Mutations in a nanobody against a MarR-type protein

The target is an HTH marR-type domain-containing protein from Secundilactobacillus: MLTTAQLAGMRRFDRNYTYRLGLLAKHVFDTNLSWPEARVLMLIAETAPTSPKTVAAGLALDRSYTSRLINRLMAQSLLTKTPSAEDSRAVILELTTTGKQLNDTLNQLSDQQLRQLLDPLSPEEQQQVFDAIETLNRLLLP

The starting nanobody, numbered sequentially along its chain, is: QVQLVESGGGLVQVGGSLRLSCVVSGSLFSFFRVGWYRQAPGKRREMVADISGSGSTNYAGSVKGRFTISRDNAKKTSYLQMNNVKPEDTGVYYCRLPLLEGYWGQGTQVTVSS

Predicted starting complex, target first:
Amino acid sequence: MLTTAQLAGMRRFDRNYTYRLGLLAKHVFDTNLSWPEARVLMLIAETAPTSPKTVAAGLALDRSYTSRLINRLMAQSLLTKTPSAEDSRAVILELTTTGKQLNDTLNQLSDQQLRQLLDPLSPEEQQQVFDAIETLNRLLLP
Amino acid sequence: QVQLVESGGGLVQVGGSLRLSCVVSGSLFSFFRVGWYRQAPGKRREMVADISGSGSTNYAGSVKGRFTISRDNAKKTSYLQMNNVKPEDTGVYYCRLPLLEGYWGQGTQVTVSS
Repeated sequence: MLTTAQLAGMRRFDRNYTYRLGLLAKHVFDTNLSWPEARVLMLIAETAPTSPKTVAAGLALDRSYTSRLINRLMAQSLLTKTPSAEDSRAVILELTTTGKQLNDTLNQLSDQQLRQLLDPLSPEEQQQVFDAIETLNRLLLP
Repeated sequence: QVQLVESGGGLVQVGGSLRLSCVVSGSLFSFFRVGWYRQAPGKRREMVADISGSGSTNYAGSVKGRFTISRDNAKKTSYLQMNNVKPEDTGVYYCRLPLLEGYWGQGTQVTVSS
């Protein structure tokens, strides 16, 4: 049975870590992208070719809102929408070359943020963090 | 890597105006912050102004109210409008996207004379 102290500790971690990652900022890594736009871009990068339905489901977002985010990314030449050959009412989403380059740059900036967080730790402390992350991924974030 | 070409420098009298341009190669220009920096003889490079991808600006105290930074994303160009220039504004002016890898260019020389 979970204790009040255990639940409070988990809430403290969630709130502190999202703050540490900069998720409260209006824009991702000082770019002109909002966090929802960036998350759509990143999901398409990992799952392309994909669909607006799959993107909305993968991010637990409203379909109408997801469509607007996709259109904003298209207006910035970051992704393409093409009709499915098998179902003309369905569309296929893929990143453009610029979209792939932006995604790669965002990953590089995330890596720099992580290095700043982890580099002050000893190798043994870094290993403890990696082991904990592996456990969390396996048990809570399959 | 991005490449940048600064232009528009030259000789300008104290109290005068000058507009610098920075043309940036690469498709990512519109997403990232652009900064203008300057280096006076015998001094380190210092930030002068920057503008985020979303248009938010920041200025060094020594130029605030006199200089205006802007950007034109369609032309992949940043501008630095220098008004009411002073002798201490003399130096080589550079632009850069600090979050993207790249080398300092040759810059553009601004010389303020009385």

All structures and effects on binding described here are computed predictions, not laboratory measurements.

Variant 1. R33I replaces a CDR1 arginine that forms a salt bridge with target D30. The variant is far inferior to the starting design by the score, and the model cannot place it reliably on the target. Isoleucine is shorter and uncharged, so the loss of the ion pair is the likely cause. R33 stays.

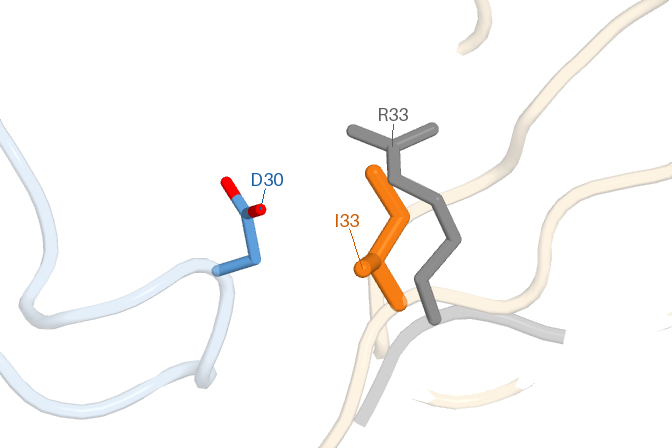
R33I beside target D30, with the old side chain gray, the new one orange and target residues blue. Dashes in these pictures mark polar contacts in a single prediction; the text goes by what most predictions agree on, which may be fewer bonds.

Variant 2. S54D puts a negative charge on a CDR2 position that only grazes target H27 and N32. By the score, the result is inferior to the start. The backbone of D54 hydrogen-bonds to target N32, and binder R33 gains a backbone bond with target D30, while binder S27 stops packing on target T98. These contacts do not clearly explain the decline, and the mutation is dropped.

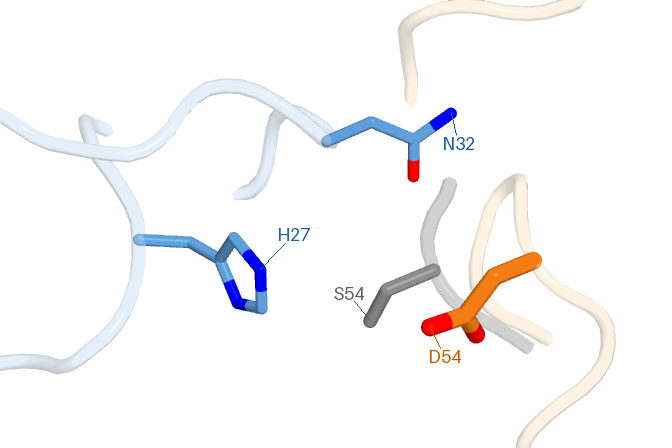
S54D with target H27 and N32.

Variant 3. S27Y/S30T/G53Q enlarges three small residues. In CDR1, S27 hydrogen-bonds to target T98 and Q101, and the backbone of S30 to target N32, which G53 in CDR2 also brushes. The combination proves far inferior by the score and has no dependable binding pose. Tyrosine may be too bulky to keep the bonds of S27, but the three effects cannot be separated. None is kept.

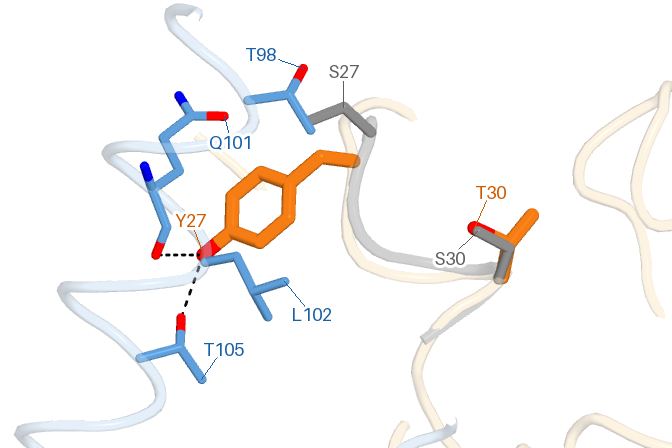
S27Y and S30T near target T98, Q101, L102 and T105.

Variant 4. L100P/E101D alters CDR3, where L100 makes slight contact with target T105 and E101 has no consistent partner. The score puts this variant about level with the start. P100 packs against target T105, Q108 and L109, while D101 remains unengaged. Binder L99 loses target L109, and CDR1 both gains and loses contacts, so the changes may simply cancel. The starting design remains the best design so far.

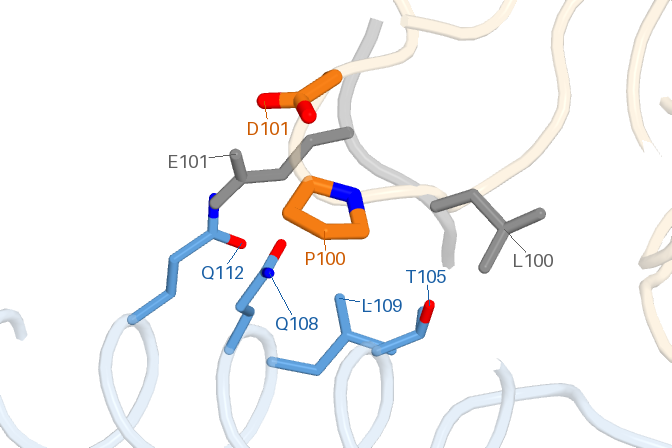
L100P/E101D with target T105, Q108, L109 and Q112, the old binder laid onto the new pose.

Variant 5. L28Y/S30D/L100Y changes the CDR1 leucine resting on target Q101 and L102, the serine whose backbone bonds to target N32, and the CDR3 leucine near target T105. The variant is far inferior by the score. No reliable complex emerges, perhaps because an aromatic ring crowds the space at binder position 28, although the other two mutations could equally be responsible. All three are discarded.

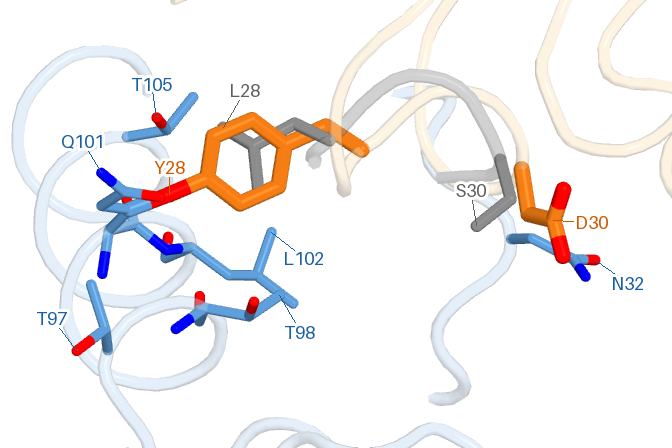
L28Y and S30D among target N32, T98, Q101, L102 and T105.

Variant 6. F31L changes a CDR1 phenylalanine that lies against target L33, Q76, L78 and L102 and shares a backbone hydrogen bond with target N32. This single mutation leaves the design far inferior by the score, with its placement uncertain. Leucine is also hydrophobic, so the leucine-rich site probably needs the size and flat shape of the ring. F31 is retained.

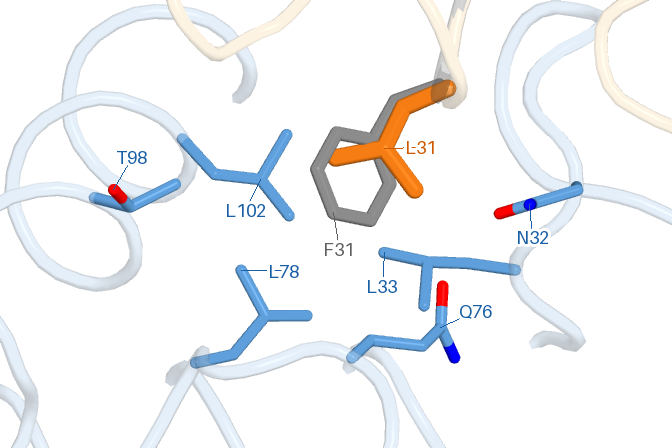
F31L amid target N32, L33, Q76, L78, T98 and L102.

Variant 7. L28S/L100W puts a small polar residue where CDR1 packs on target Q101 and L102, and a large aromatic one where CDR3 skims target T105. By the score the pair is far inferior, and the model settles on no pose. Serine would give up nonpolar contact with target L102, and tryptophan may not fit. Either could account for the result, and neither is kept.

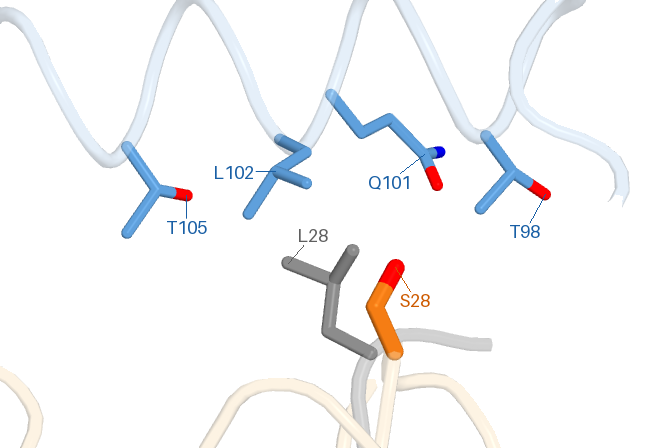
L28S near target T98, Q101, L102 and T105, the variant laid onto the earlier design's pose.

Variant 8. F31V/S52L shrinks the ring lying among target L33, Q76, L78 and L102, and enlarges a CDR2 serine at the fringe of target D30. The outcome is far inferior by the score, again without a trustworthy pose. Since leucine alone does not replace binder F31, the still smaller valine is a plausible cause, and little can be concluded about S52L. The start remains in place.

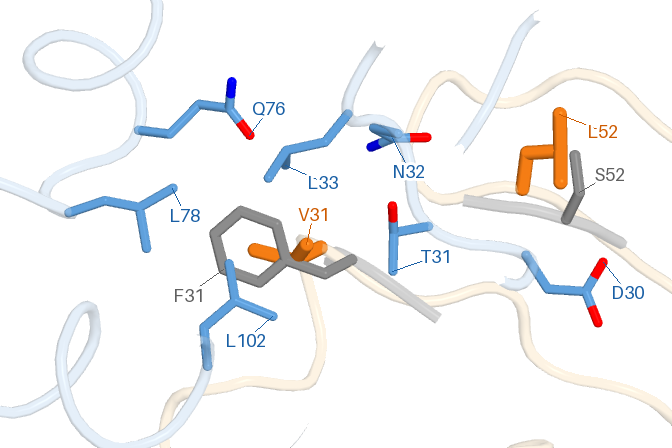
F31V/S52L with target D30, N32, L33, Q76, L78 and L102.

Variant 9. F32Y/S52D/S54G adds a hydroxyl to the CDR1 ring that packs on target T31, L102, T105 and L109. It also changes two CDR2 serines, S52 lightly touching target D30 and S54 lightly touching target H27 and N32. The score marks this variant as far inferior, and its docking is unresolved. The hydroxyl may be buried without a partner, or D52 may repel target D30. The set is dropped.

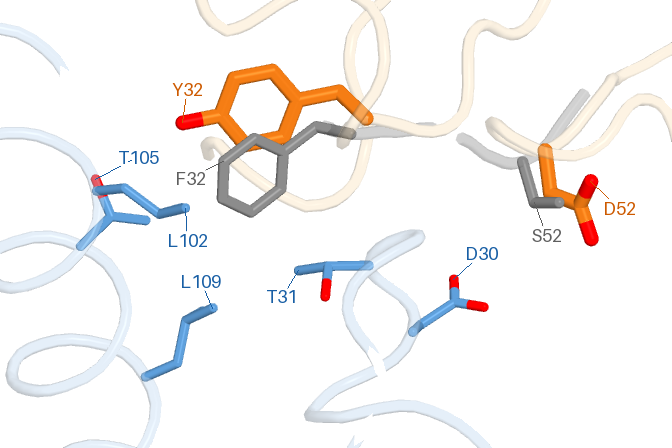
F32Y and S52D beside target D30, T31, L102, T105 and L109.

Variant 10. L28V/P98G/L100P shortens the CDR1 leucine on target Q101 and L102 and changes two CDR3 residues: P98, which has no steady contact, and L100, at the edge of target T105. This variant is superior by the score and becomes the best design so far. The pose shifts. V28 keeps both partners, G98 lies loosely by target F29, D30 and L109, and P100 packs on target F29. Binder R33 gains packing and a backbone bond with target D30, and binder F31 reaches target T98, while binder S30 and L99 release target N32 and L109, respectively. Flexible glycine and rigid proline may together reshape CDR3 toward the target's F29 loop, but no one mutation can be credited.

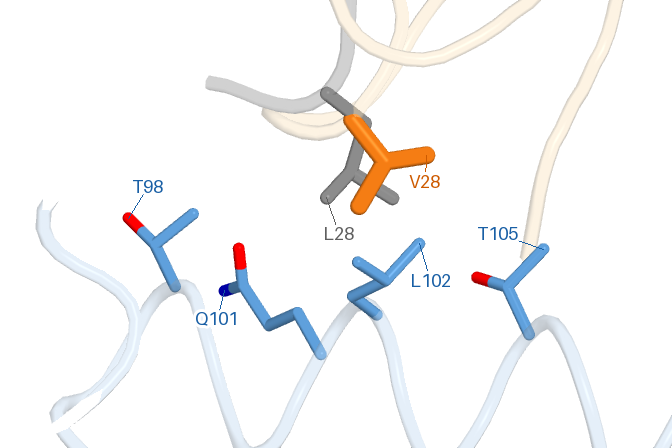
L28V with target T98, Q101, L102 and T105.

Variant 11. E101D shortens a CDR3 glutamate that now packs on target Q112 and Q116. By the score it is superior to variant 10, and it is carried forward. The backbone of D101 hydrogen-bonds to target Q112, and binder L99 gains a backbone bond with target F29, though binder R96 loses a salt bridge with target D30. With the charge unchanged, the shorter side chain probably lets the loop sit closer. The same mutation, paired with L100P, brings no gain in variant 4, where this position makes no steady contact.

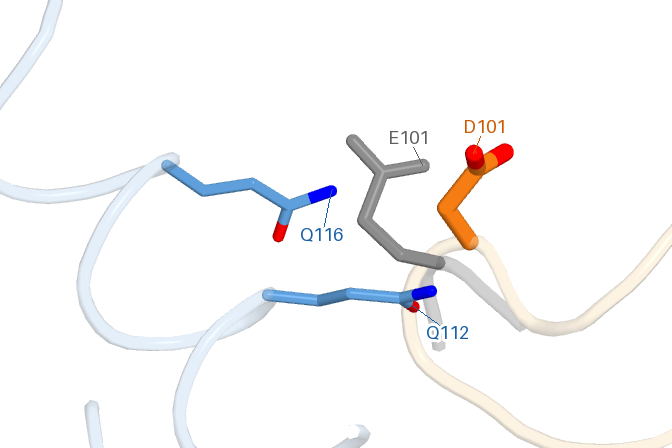
E101D next to target Q112 and Q116.

Variant 12. F32G/R33Y removes the CDR1 ring that covers target T31, L102, T105 and L109, and replaces the arginine held against target D30 by packing and a backbone bond. The result is far inferior to variant 11 by the score, with no well-defined complex. Glycine would leave a hydrophobic surface uncovered, and tyrosine offers no positive charge to the aspartate, so both may contribute. Neither is adopted.

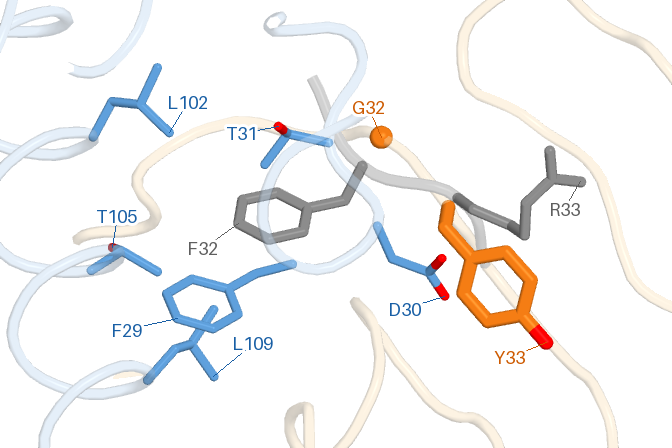
F32G/R33Y with target D30, T31, L102, T105 and L109, the variant laid onto the earlier design's pose.

Variant 13. V28H/F32I/L99R changes three hydrophobic contacts: V28 on target Q101 and L102, F32 on target T31, L102, T105 and L109, and L99 on target F29 and D30. Far inferior by the score, the variant has no convincing pose. Two polar replacements and the loss of a ring plausibly spoil the nonpolar packing, though their shares are unknown. Variant 11 remains the best design so far.

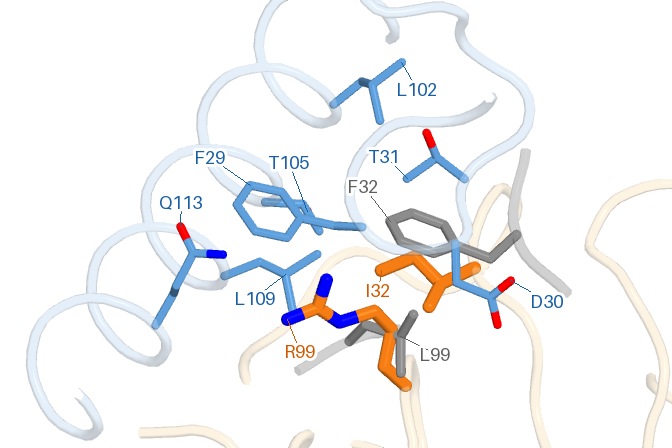
F32I and L99R near target F29, D30, T31, L102, T105 and L109.

Variant 14. R33Y/L99K/P100Y replaces the CDR1 arginine at target D30, the CDR3 leucine on target F29 and D30, and the proline that now lies against target F29, Q112, Q113 and Q116. This set is far inferior by the score and is not carried forward. The binder's position is uncertain. Losing R33 may be enough, as in variant 1, but removing the proline could also loosen CDR3.

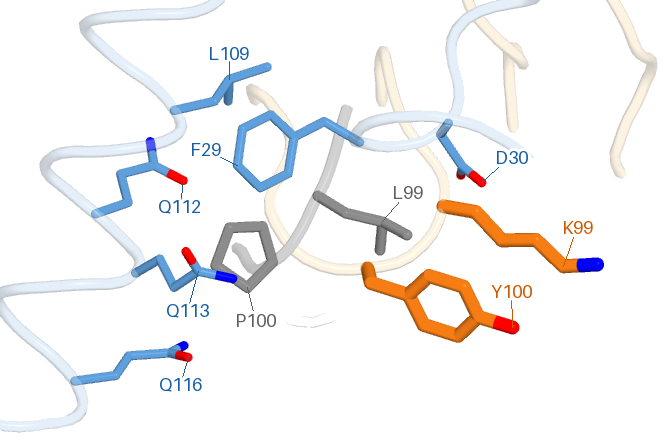
L99K and P100Y with target F29, D30, Q112, Q113 and Q116, the variant laid onto the earlier design's pose.

Variant 15. L99F/G102Y introduces two rings into CDR3, where the backbone of L99 bonds to target F29 and that of G102 to target Q112. The score finds the variant far inferior, and no clear pose is predicted. Such backbone bonds require a close approach, which either ring might obstruct. Glycine may also permit a turn that tyrosine disfavors. Both original residues stay.

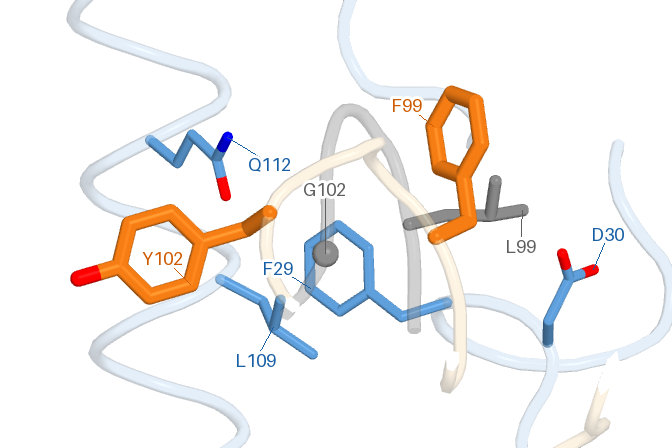
L99F/G102Y beside target F29, D30, L109 and Q112.

Variant 16. F31K/P100Y/D101E changes the CDR1 ring on target Q76, L78, T98 and L102, the proline on target F29, Q112, Q113 and Q116, and the aspartate whose backbone bonds to target Q112. It is far inferior by the score, with no credible placement. Lysine brings a charge into a site where even leucine is a poor substitute, and D101E undoes an earlier gain. All three mutations are set aside.

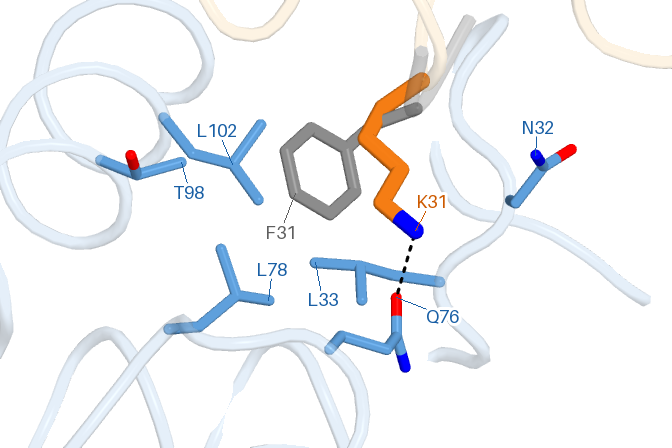
F31K among target N32, L33, Q76, L78, T98 and L102.

Variant 17. S30R/G53S changes one residue each in CDR1 and CDR2, neither of which touches the target consistently in the best design so far. The pair is superior to variant 11 by the score and is kept. R30 hydrogen-bonds to the backbone of target Q76, S53 brushes target N32, and binder R33 again forms a salt bridge with target D30. Arginine's reach probably supplies a bond that serine cannot make, although the two mutations are not tested apart.

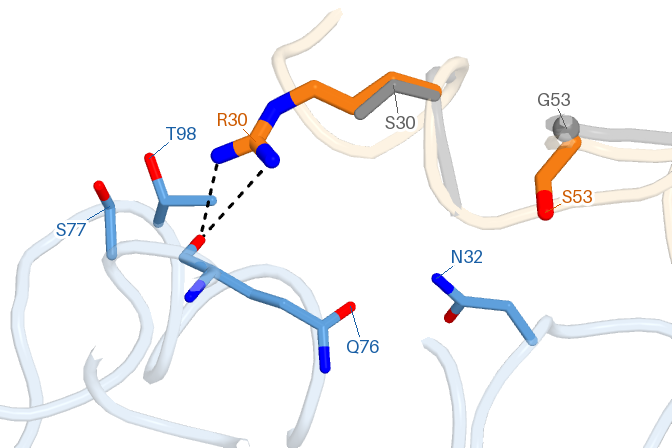
S30R/G53S with target N32, Q76, S77 and T98.

Variant 17 is the best design overall. It carries L28V/S30R/G53S/P98G/L100P/E101D, has a confidently predicted interface, and is far superior to the start by the score.

Its sequence is: QVQLVESGGGLVQVGGSLRLSCVVSGSVFRFFRVGWYRQAPGKRREMVADISSSGSTNYAGSVKGRFTISRDNAKKTSYLQMNNVKPEDTGVYYCRLGLPDGYWGQGTQVTVSS

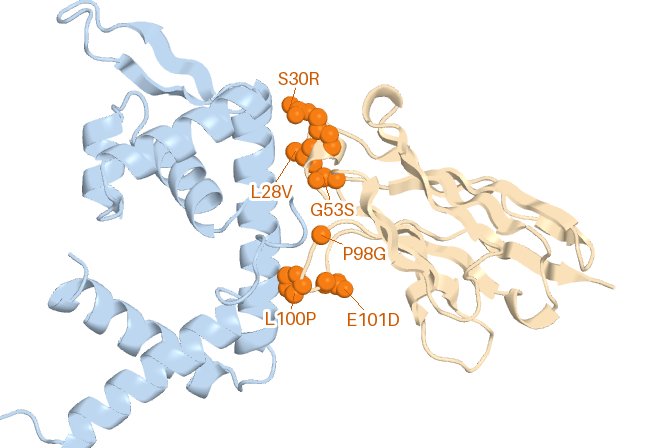
The final complex, with the target pale blue, the binder pale orange and the side chains that differ from the start as orange spheres.

The predictions favor a binder that sets two CDR1 phenylalanines against the target's hydrophobic helix surfaces, F31 on target L78, T98 and L102, and F32 on target T31, L102, T105 and L109. Beside them, R33 supplies a positive charge for target D30. Single mutations support the need for F31 and R33, whereas F32 is only tested in combinations. Around this core, the favored binder has a serine at 27 bonding to target Q101, a compact aliphatic residue at 28 by target L102, and a long hydrogen-bond donor at 30 reaching the backbone of target Q76.

In CDR3, the predictions favor G98, L99, P100, D101 and G102, a loop that packs on target F29 and bonds through its backbone to target F29 and Q112. The unchanged binder Y103 covers target T105 and L109 and hydrogen-bonds to target Q108. The models disfavor shrinking binder F31, removing the charge of R33 and placing aspartate at binder position 54. Variants with aromatic residues at binder positions 99, 100 or 102, or a positive charge at 99, also fare poorly, though always alongside other mutations.